# Designing an antibody Fv against ribosome-binding factor A

The target is ribosome-binding factor A from Fulvimarina manganoxydans, possibly a single domain of it: MRDDMDRIETLIRSRIEEDFTNVPIVRVDVKPDTDEDGEDILWVRVIFDGQPADLDRRAVLKSIGRLRDVLEDIDVYDFPVISFASLADVHAASSA

The starting Fv, with its heavy chain (HC) and light chain (LC) each numbered sequentially: VH: QVQLQQWGAGLLKPSETLSLTCAVYGGSIINQFWSWIRQPPGKGLEWIGEIAGTGLTVYNPSLKSRVTISVDTSKNQFSLKLSSVTAADTAVYYCARLKTGLDEDEEDNWGQGTLVTVSS VL: DVVMTQSPLSLPVTPGEPASISCRSSQSLLDSDGKNYLDWYLQKPGQSPQLLIYLASTRYSGVPDRFSGSGSGTDFTLKISRVEAEDVGVYYCMQNLHSLITFGQGTKVEIK

Modelled complex:
């Protein structure tokens, strides 16, 4: 496990909240991993309270680049792989 | 140059599930929004919904209860399912990547269209 | 939903003459980046829609310069300076700023 994960999670959550102002961000889960080629990645799961249509489409498309920018400022070069899930969808999956 | 090729059954009975697949050639499906649009014969275009390559979906509210859009990244494909069809669902169905305006080099790409007829 | 309203819905034209199509949106399409996210499509008979204009006024690659777009906010116009026989088909405006992408009703352009 990386020793700096709390700092990484805080930085990522802060950037996501800055970019997605139309919905409350409930939680951001970050998990380090490696891809099939051995390159370092970060799984980023953004949980928001709202409907998918409330997310800014352009912010979603730009999110990887924006996260890479803030991570590079602290010398983190792991590639962020981002997914978005609504709180309702998370609750529905837990009930099923 | 990205190209979209679509396929699926073109004749359905009422209550069946429409199922269409769109393959993406010449580009990656990841980090893009992929749309389904339909057009009843002689009528205008209706956006059905979209999926980001990460799985985030947004659906037209009028269809949301019956629509599922999915992505298969290993095949570079995305798909449409529309359940409980009626004659009102008869249309030409298109898959598309709609230009977002964020990048000058971004392409606008449409599949060839699939006529789906729902008989009585 | 953002409602897109086109006028006219039918536009008979004579080749060589100008043509103009109006599109109005129920909400502003002007984003904080100063751009209007309004696109124009042409669907020729028997074909898939093809993009003509994006960001209200920018011609898509390969589109002849007789096509031009203008407008801002909620009011937009597509102009064809000299209509050619190959320009027949149905023209649609589409907004892609707000979620739930929406199209205008279409304007059928045909030779009279």
């Amino acid at each position: 496990m990386r020793d700096d994960m709390d700092r990484i999670e805080t930085l990522i959550r802060s950037r996501i909240e800055e970019d997605f102002t139309n919905v409350p961000i409930v939680r951001v889960d970050v998990k380090p991993d490696t891809d099939e080629d051995g390159e370092d990645i970060l799984w980023v799961r953004v949980i928001f309270d709202g409907q998918p249509a409330d997310l800014d489409r352009r912010a979603v498309l730009k999110s990887i680049g924006r996260l890479r920018d803030v991570l590079e400022d602290i010398d983190v070069y792991d590639f962020p792989v981002i997914s978005f899930a609504s709180l309702a969808d998370v609750h529905a999956a837990s009930s099923a | 140059q990205v190209q979209l090729q679509q396929w699926g059954a073109g004749l359905l009975k009422p209550s069946e599930t429409l199922s269409l697949t769109c393959a993406v050639y010449g580009g990656s499906i990841i980090n893009q929004f992929w749309s389904w649009i339909r057009q009843p014969p002689g009528k205008g275009l209706e956006w059905i919904g979209e999926i980001a390559g990460t799985g985030l979906t947004v659906y037209n509210p009028s269809l949301k209860s019956r629509v599922t859009i999915s992505v298969d990244t290993s095949k570079n494909q995305f798909s449409l399912k529309l359940s409980s069809v009626t004659a009102a669902d008869t249309a030409v169905y298109y898959c598309a990547r709609l230009k977002t305006g964020l990048d000058e080099d971004e392409e606008d790409n449409w599949g060839q269209g699939t006529l789906v007829t729902v008989s009585s | 939903d953002v409602v897109m309203t086109q006028s006219p819905l039918s536009l008979p034209v004579t080749p060589g003459e100008p043509a103009s199509i109006s599109c109005r949106s129920s909400q502003s399409l002007l984003d904080s980046d100063g751009k209007n996210y309004l696109d124009w499509y042409l669907q020729k008979p028997g074909q898939s829609p093809q993009l003509l204009i994006y960001l209200a006024s920018t011609r898509y690659s390969g589109v002849p310069d007789r096509f031009s777009g203008s407008g801002s906010g909620t009011d937009f116009t597509l102009k064809i300076s000299r209509v050619e026989a190959e320009d027949v088909g149905v023209y649609y405006c589409m907004q892609n700023l707000h979620s739930l992408i929406t199209f205008g009703q279409g304007t059928k352009v045909e030779i009279k």

All structures and binding changes here come from a model's predictions of each variant's interface, not from measurements.

Candidate 1. The substitution HC T100L, in CDR-H3, is predicted to improve binding over the starting design. Threonine packs only against target L61. Leucine keeps that contact, reaches target R57 and R58, and hydrogen-bonds to R58 through its backbone, while the backbone of LC S99 gains a bond to R57. Arginine has a long hydrocarbon stem beneath its charged tip, so a larger nonpolar side chain probably finds useful surface here. This candidate becomes the current lead.

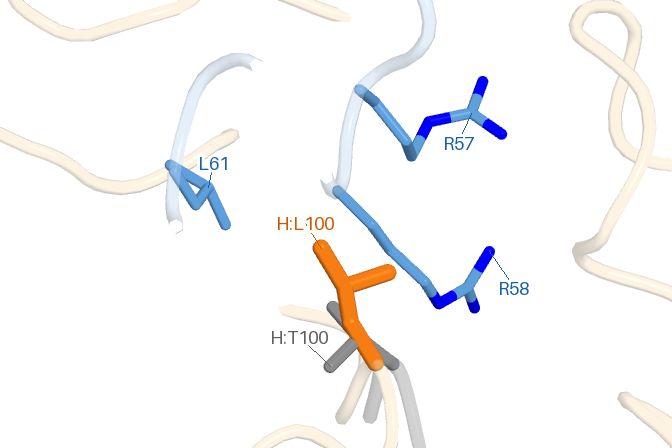
HC T100L beside target R57, R58 and L61, with the old side chain in gray, the new one in orange and target residues in blue. Throughout, dashed lines are the polar contacts of just the one model drawn; the text counts only contacts that most of the models share.

Candidate 2. Together, HC T54K in CDR-H2 and LC L97I in CDR-L3 are expected to help. HC T54 only grazes target I82 and S83, and the lysine has no lasting contact. LC 97 goes from brushing target R58 to bonding with it through the backbone. Nearby, LC N96 shifts its side-chain hydrogen bond from target R58 to R57, and LC S99 and I101 lose contacts with R57. A resettled CDR-L3 may account for the gain, but neither substitution can be credited alone. Both are carried forward.

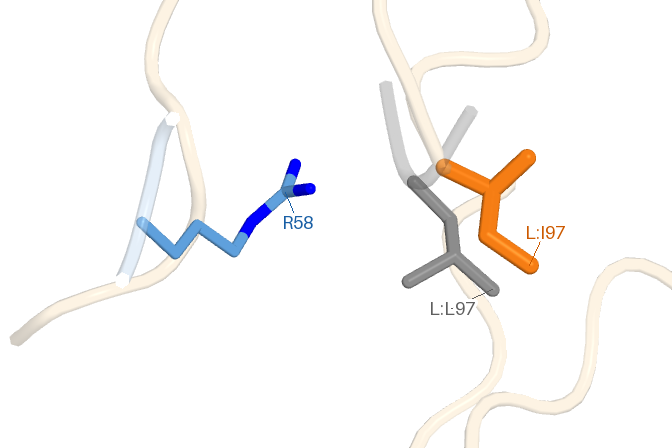
LC L97I next to target R58.

Candidate 3. Pairing HC L100T with LC Y37F, in CDR-L1, is predicted to impair binding severely. In the current lead, HC L100 lies against target R57, R58 and L61, and LC Y37 against R58. The variant cannot be placed on the target reliably, so there are no new contacts to compare. Returning to threonine plausibly forfeits the earlier packing, though the LC change may also contribute. Neither is kept.

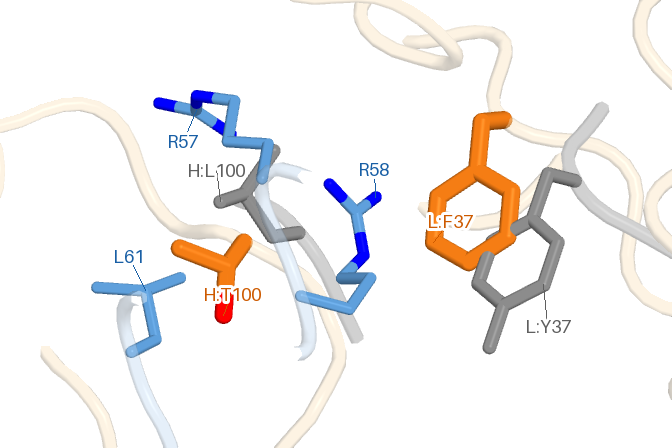
HC L100T and LC Y37F, shown with target R57, R58 and L61.

Candidate 4. LC Y37F and LC S99M are predicted to destabilize the complex greatly. Beforehand, LC Y37 rests on target R58 and LC S99, in CDR-L3, on target A53. Again no trustworthy binding arrangement emerges. Methionine may be too bulky for the serine's place, but Y37F is common to this candidate and the last, which makes it a suspect too. The current lead stands.

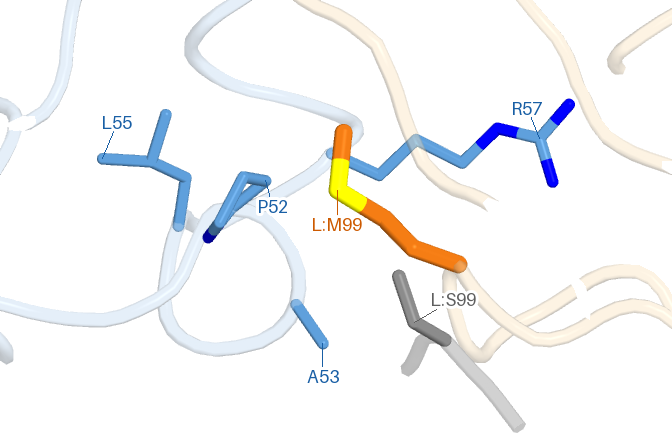
LC S99M near target P52, A53, L55 and R57.

Candidate 5. HC A52F, in CDR-H2, combined with HC L100F is predicted to boost binding substantially. The alanine makes no consistent contact, whereas HC F52 reaches target V60 and F84. HC F100 packs against target R57 and L61 and keeps the backbone bond to R58. CDR-H1 also engages a target strand: HC I30 meets V81, and HC N31 hydrogen-bonds to the backbone of P80 and I82. These gains appear to outweigh the contacts lost between HC L56 and target V60 and between LC N96 and target R57. The rings probably fill nonpolar space better, though their separate shares are unknown. Both enter the current lead.

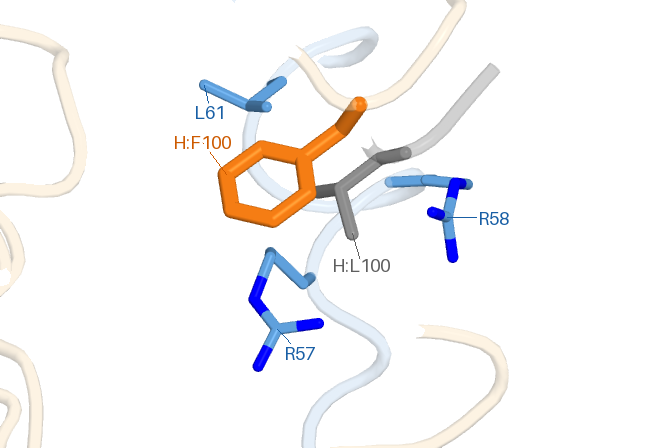
HC L100F with target R57, R58 and L61.

Candidate 6. The CDR-L3 substitutions LC N96R and LC S99D are expected to hurt. LC N96 bonds to target R58 through both side chain and backbone, but the arginine replacing it merely skims R57. LC D99 keeps the serine's contacts with target A53 and R57. LC D31 and D33 gain salt bridges to target R58, while HC F100 loses its bond there. A positive side chain may sit poorly beside two target arginines, and new salt bridges evidently do not guarantee a net gain. The pair is dropped.

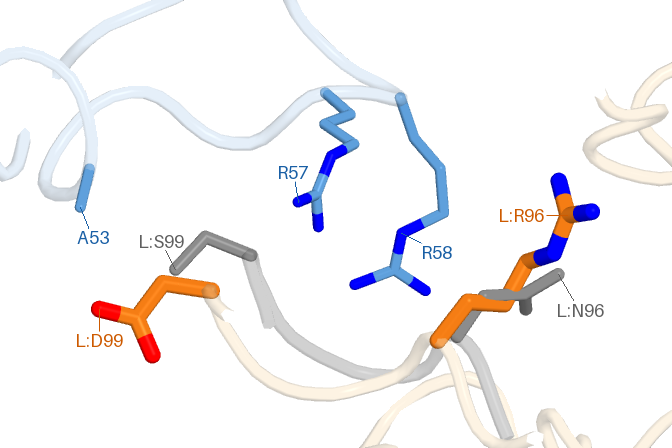
LC N96R and LC S99D alongside target A53, R57 and R58.

Candidate 7. With HC N31V in CDR-H1 and HC F100I, the prediction is for diminished binding. Valine still touches target I64, but its side chain cannot make asparagine's hydrogen bonds to the backbone of P80 and I82. HC I100 retains the ring's contacts and adds packing on target R58, yet neighboring HC L102 loses its hold on R58, L61 and K62. Either loss could matter, and a new salt bridge from HC D103 to target K62 apparently falls short of compensating. The current lead is retained.

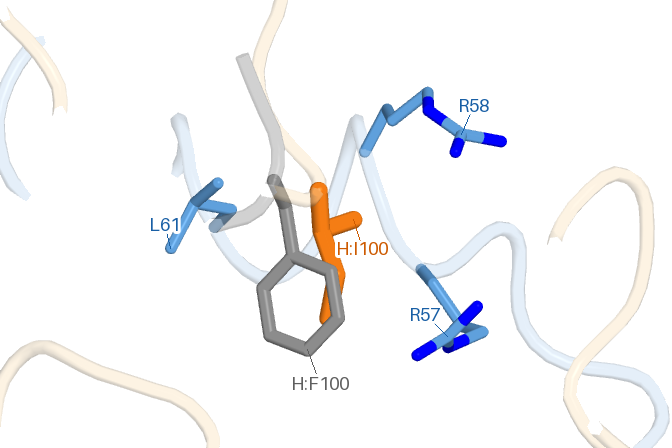
HC F100I among target R57, R58 and L61.

Candidate 8. HC K54P is predicted to leave binding essentially unchanged. Neither lysine nor proline keeps a steady contact with the target. Since removing the charge and restricting the backbone makes so little difference, this position probably contributes little directly. Lysine stays.

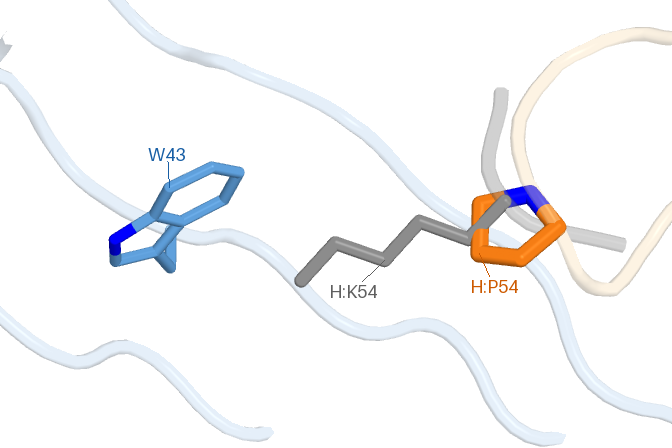
HC K54P in the vicinity of target W43.

Candidate 9. HC L56I, in CDR-H2, together with LC Y37S is expected neither to help nor to hurt. Isoleucine covers the same target patch as leucine: F48, P52, L55 and F84. LC S37 replaces tyrosine's packing on target R58 with a hydrogen bond. LC D33 gains a salt bridge to target K62, and LC N96 loses its backbone bond to R58. These look like even trades, and neither substitution is adopted.

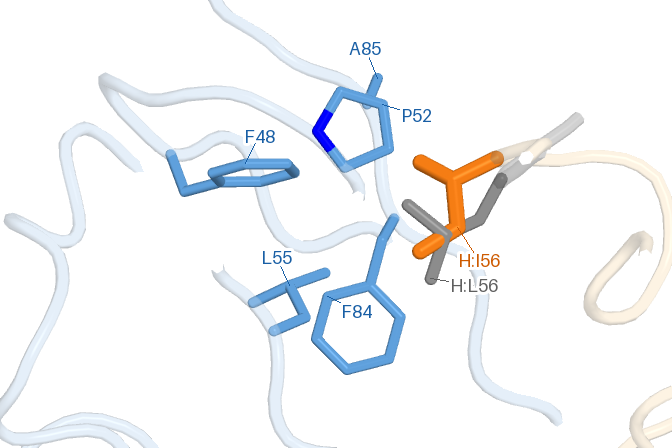
HC L56I beside target F48, P52, L55, F84 and A85.

Candidate 10. On its own, HC F52R is predicted to destabilize the complex sharply. The packing against target V60 and F84 disappears. Arginine instead hydrogen-bonds to the backbone of target P52 and L55 and lies against R57, bringing two positive charges together. HC I30, N31 and L56 each lose a contact too. The likely cost is lost hydrophobic burial compounded by repulsion, which the new hydrogen bonds do not repay. Phenylalanine remains.

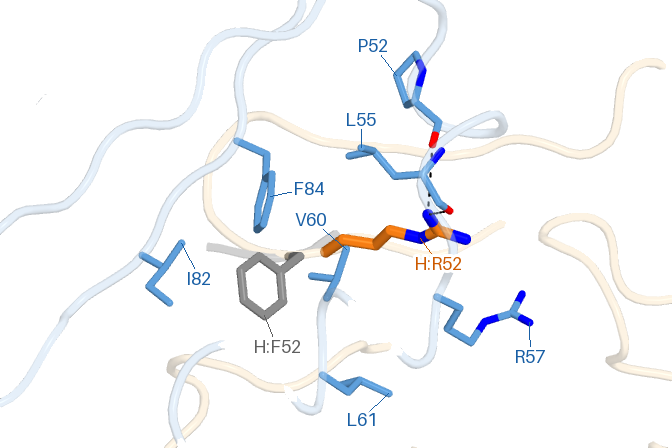
HC F52R with target P52, L55, R57, V60, L61, I82 and F84.

Candidate 11. Making HC F52L and, in CDR-H3, HC L102A is predicted to impair binding. Leucine at HC 52 still reaches target F84 but no longer V60. Alanine at HC 102 gives up all of leucine's packing on target R58, L61 and K62, and HC F100 loses its bond to R58. Both substitutions remove nonpolar surface, so either or both could be responsible. The current lead is unchanged.

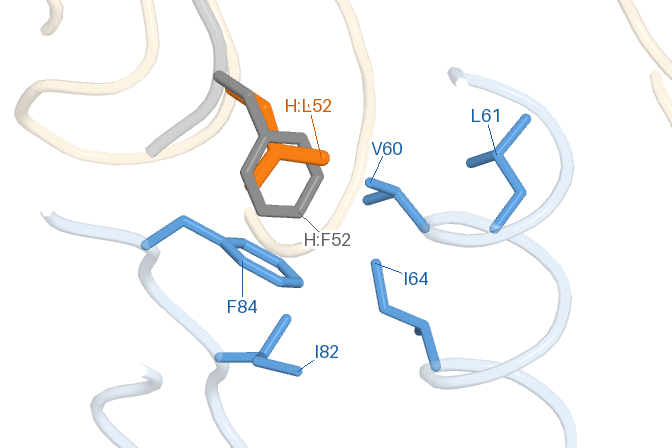
HC F52L near target V60, L61, I64, I82 and F84.

Candidate 12. HC F100Y plus LC I97V has a neutral predicted effect on binding. Tyrosine preserves the packing on target R57 and L61 and the backbone bond to R58, and it also leans on R58. At LC 97, valine grazes target R58 just as isoleucine now does. The added hydroxyl seems to be accommodated without benefit, and neither change is carried forward.

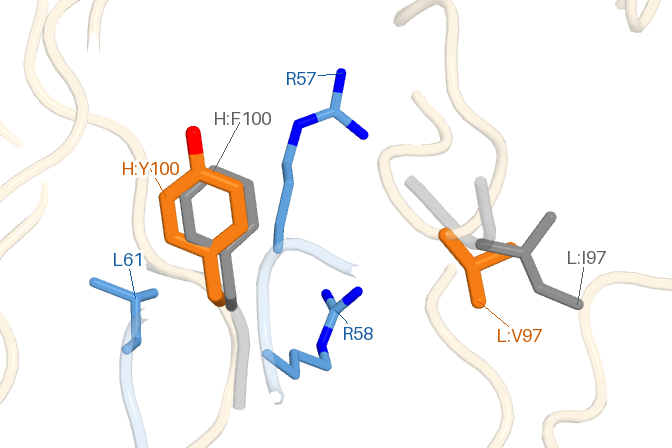
HC F100Y and LC I97V with target R57, R58 and L61.

Candidate 13. The combination of HC L56D and HC F100L is expected to hurt. Of leucine's four target partners, HC D56 keeps only F84, losing F48, P52 and L55. HC L100 holds on to target R57 but loses L61 and the bond to R58. A short, charged side chain is a poor chemical match for a hydrophobic patch, although giving up the ring at HC 100 may share the blame. Both are discarded.

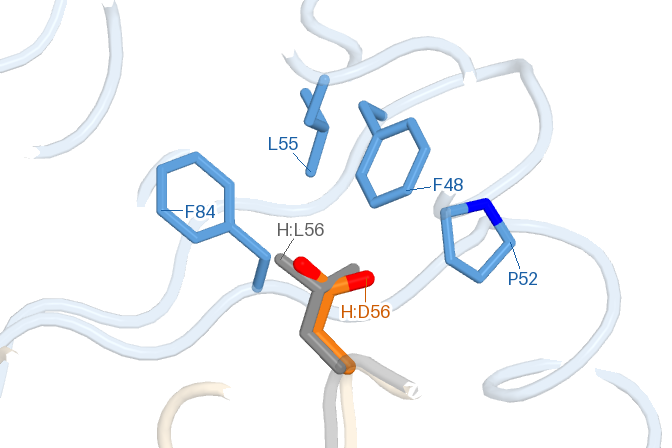
HC L56D beside target F48, P52, L55 and F84.

Candidate 14. Introducing HC N31M and LC I97Y leaves predicted binding about where it was. Methionine lacks asparagine's hydrogen bonds but spreads from target I64 onto F79, V81 and I82, and HC F52 also reaches I82. LC Y97 still makes only a glancing contact with target R58. Broader packing may replace the lost bonds, something the shorter valine of candidate 7 does not offer. The current lead stays.

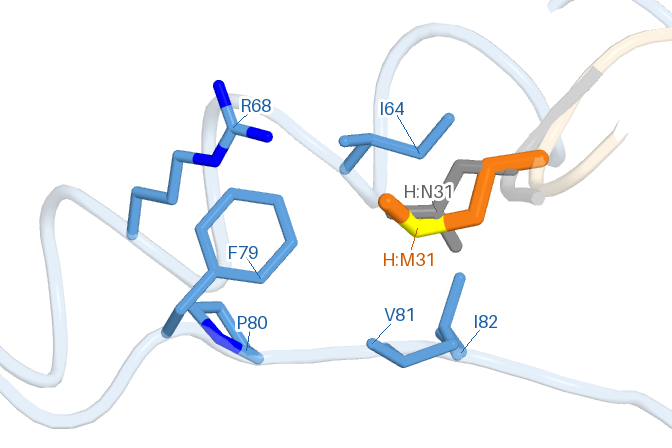
HC N31M with target I64, R68, F79, P80, V81 and I82.

Candidate 15. HC F33Y, in CDR-H1, and LC Y37L are predicted to make no appreciable difference. HC Y33 covers target R57, V60 and L61 as phenylalanine does, and LC L37 takes over the packing on R58. That arginine loses its bonds to LC N96 but gains partners in HC G101 and LC D31. Since LC 37 accepts both leucine and serine in these pairings, a missing tyrosine hydroxyl does not readily explain candidates 3 and 4, and the role of Y37F remains unresolved. Neither substitution is kept.

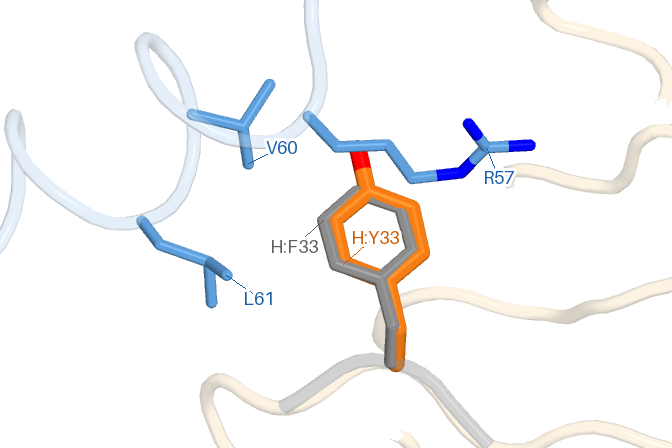
HC F33Y against target R57, V60 and L61.

The best design overall is candidate 5. It carries HC A52F, HC T54K, HC T100F and LC L97I, and is predicted to bind far better than the starting Fv, with a confidently modelled interface.

Its sequence is: VH: QVQLQQWGAGLLKPSETLSLTCAVYGGSIINQFWSWIRQPPGKGLEWIGEIFGKGLTVYNPSLKSRVTISVDTSKNQFSLKLSSVTAADTAVYYCARLKFGLDEDEEDNWGQGTLVTVSS VL: DVVMTQSPLSLPVTPGEPASISCRSSQSLLDSDGKNYLDWYLQKPGQSPQLLIYLASTRYSGVPDRFSGSGSGTDFTLKISRVEAEDVGVYYCMQNIHSLITFGQGTKVEIK

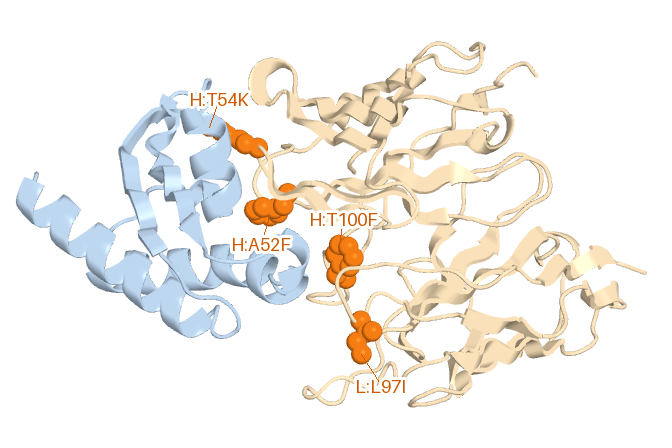
The whole final complex, with the target in pale blue, the binder in pale orange and side chains that differ from the start as orange spheres.

For this target, the predictions favor broad nonpolar packing supported by hydrogen bonds. The clearest preference is at HC 52, where phenylalanine spans target V60 and F84. An aromatic ring also suits HC 100 and HC 33, around target R57 and L61. Leucine or isoleucine at HC 56 covers target F48, P52, L55 and F84, and leucine at HC 102 covers R58, L61 and K62. HC 31 can meet the target strand with either asparagine's hydrogen bonds or methionine's reach.

Target R57 and R58 hold the polar side of the modelled interface, with a salt bridge from HC E50 and hydrogen bonds from the HC F100 backbone and LC N96, H98 and S99. The side chains at HC 54 and LC 97 appear to have more freedom.

Above all, the predictions argue against arginine at HC 52. On the weaker evidence of paired substitutions, they also discourage aspartate at HC 56, smaller side chains at HC 52, 100 and 102, valine at HC 31, and LC N96R with S99D. LC Y37F and LC S99M call for caution, although neither is tested alone.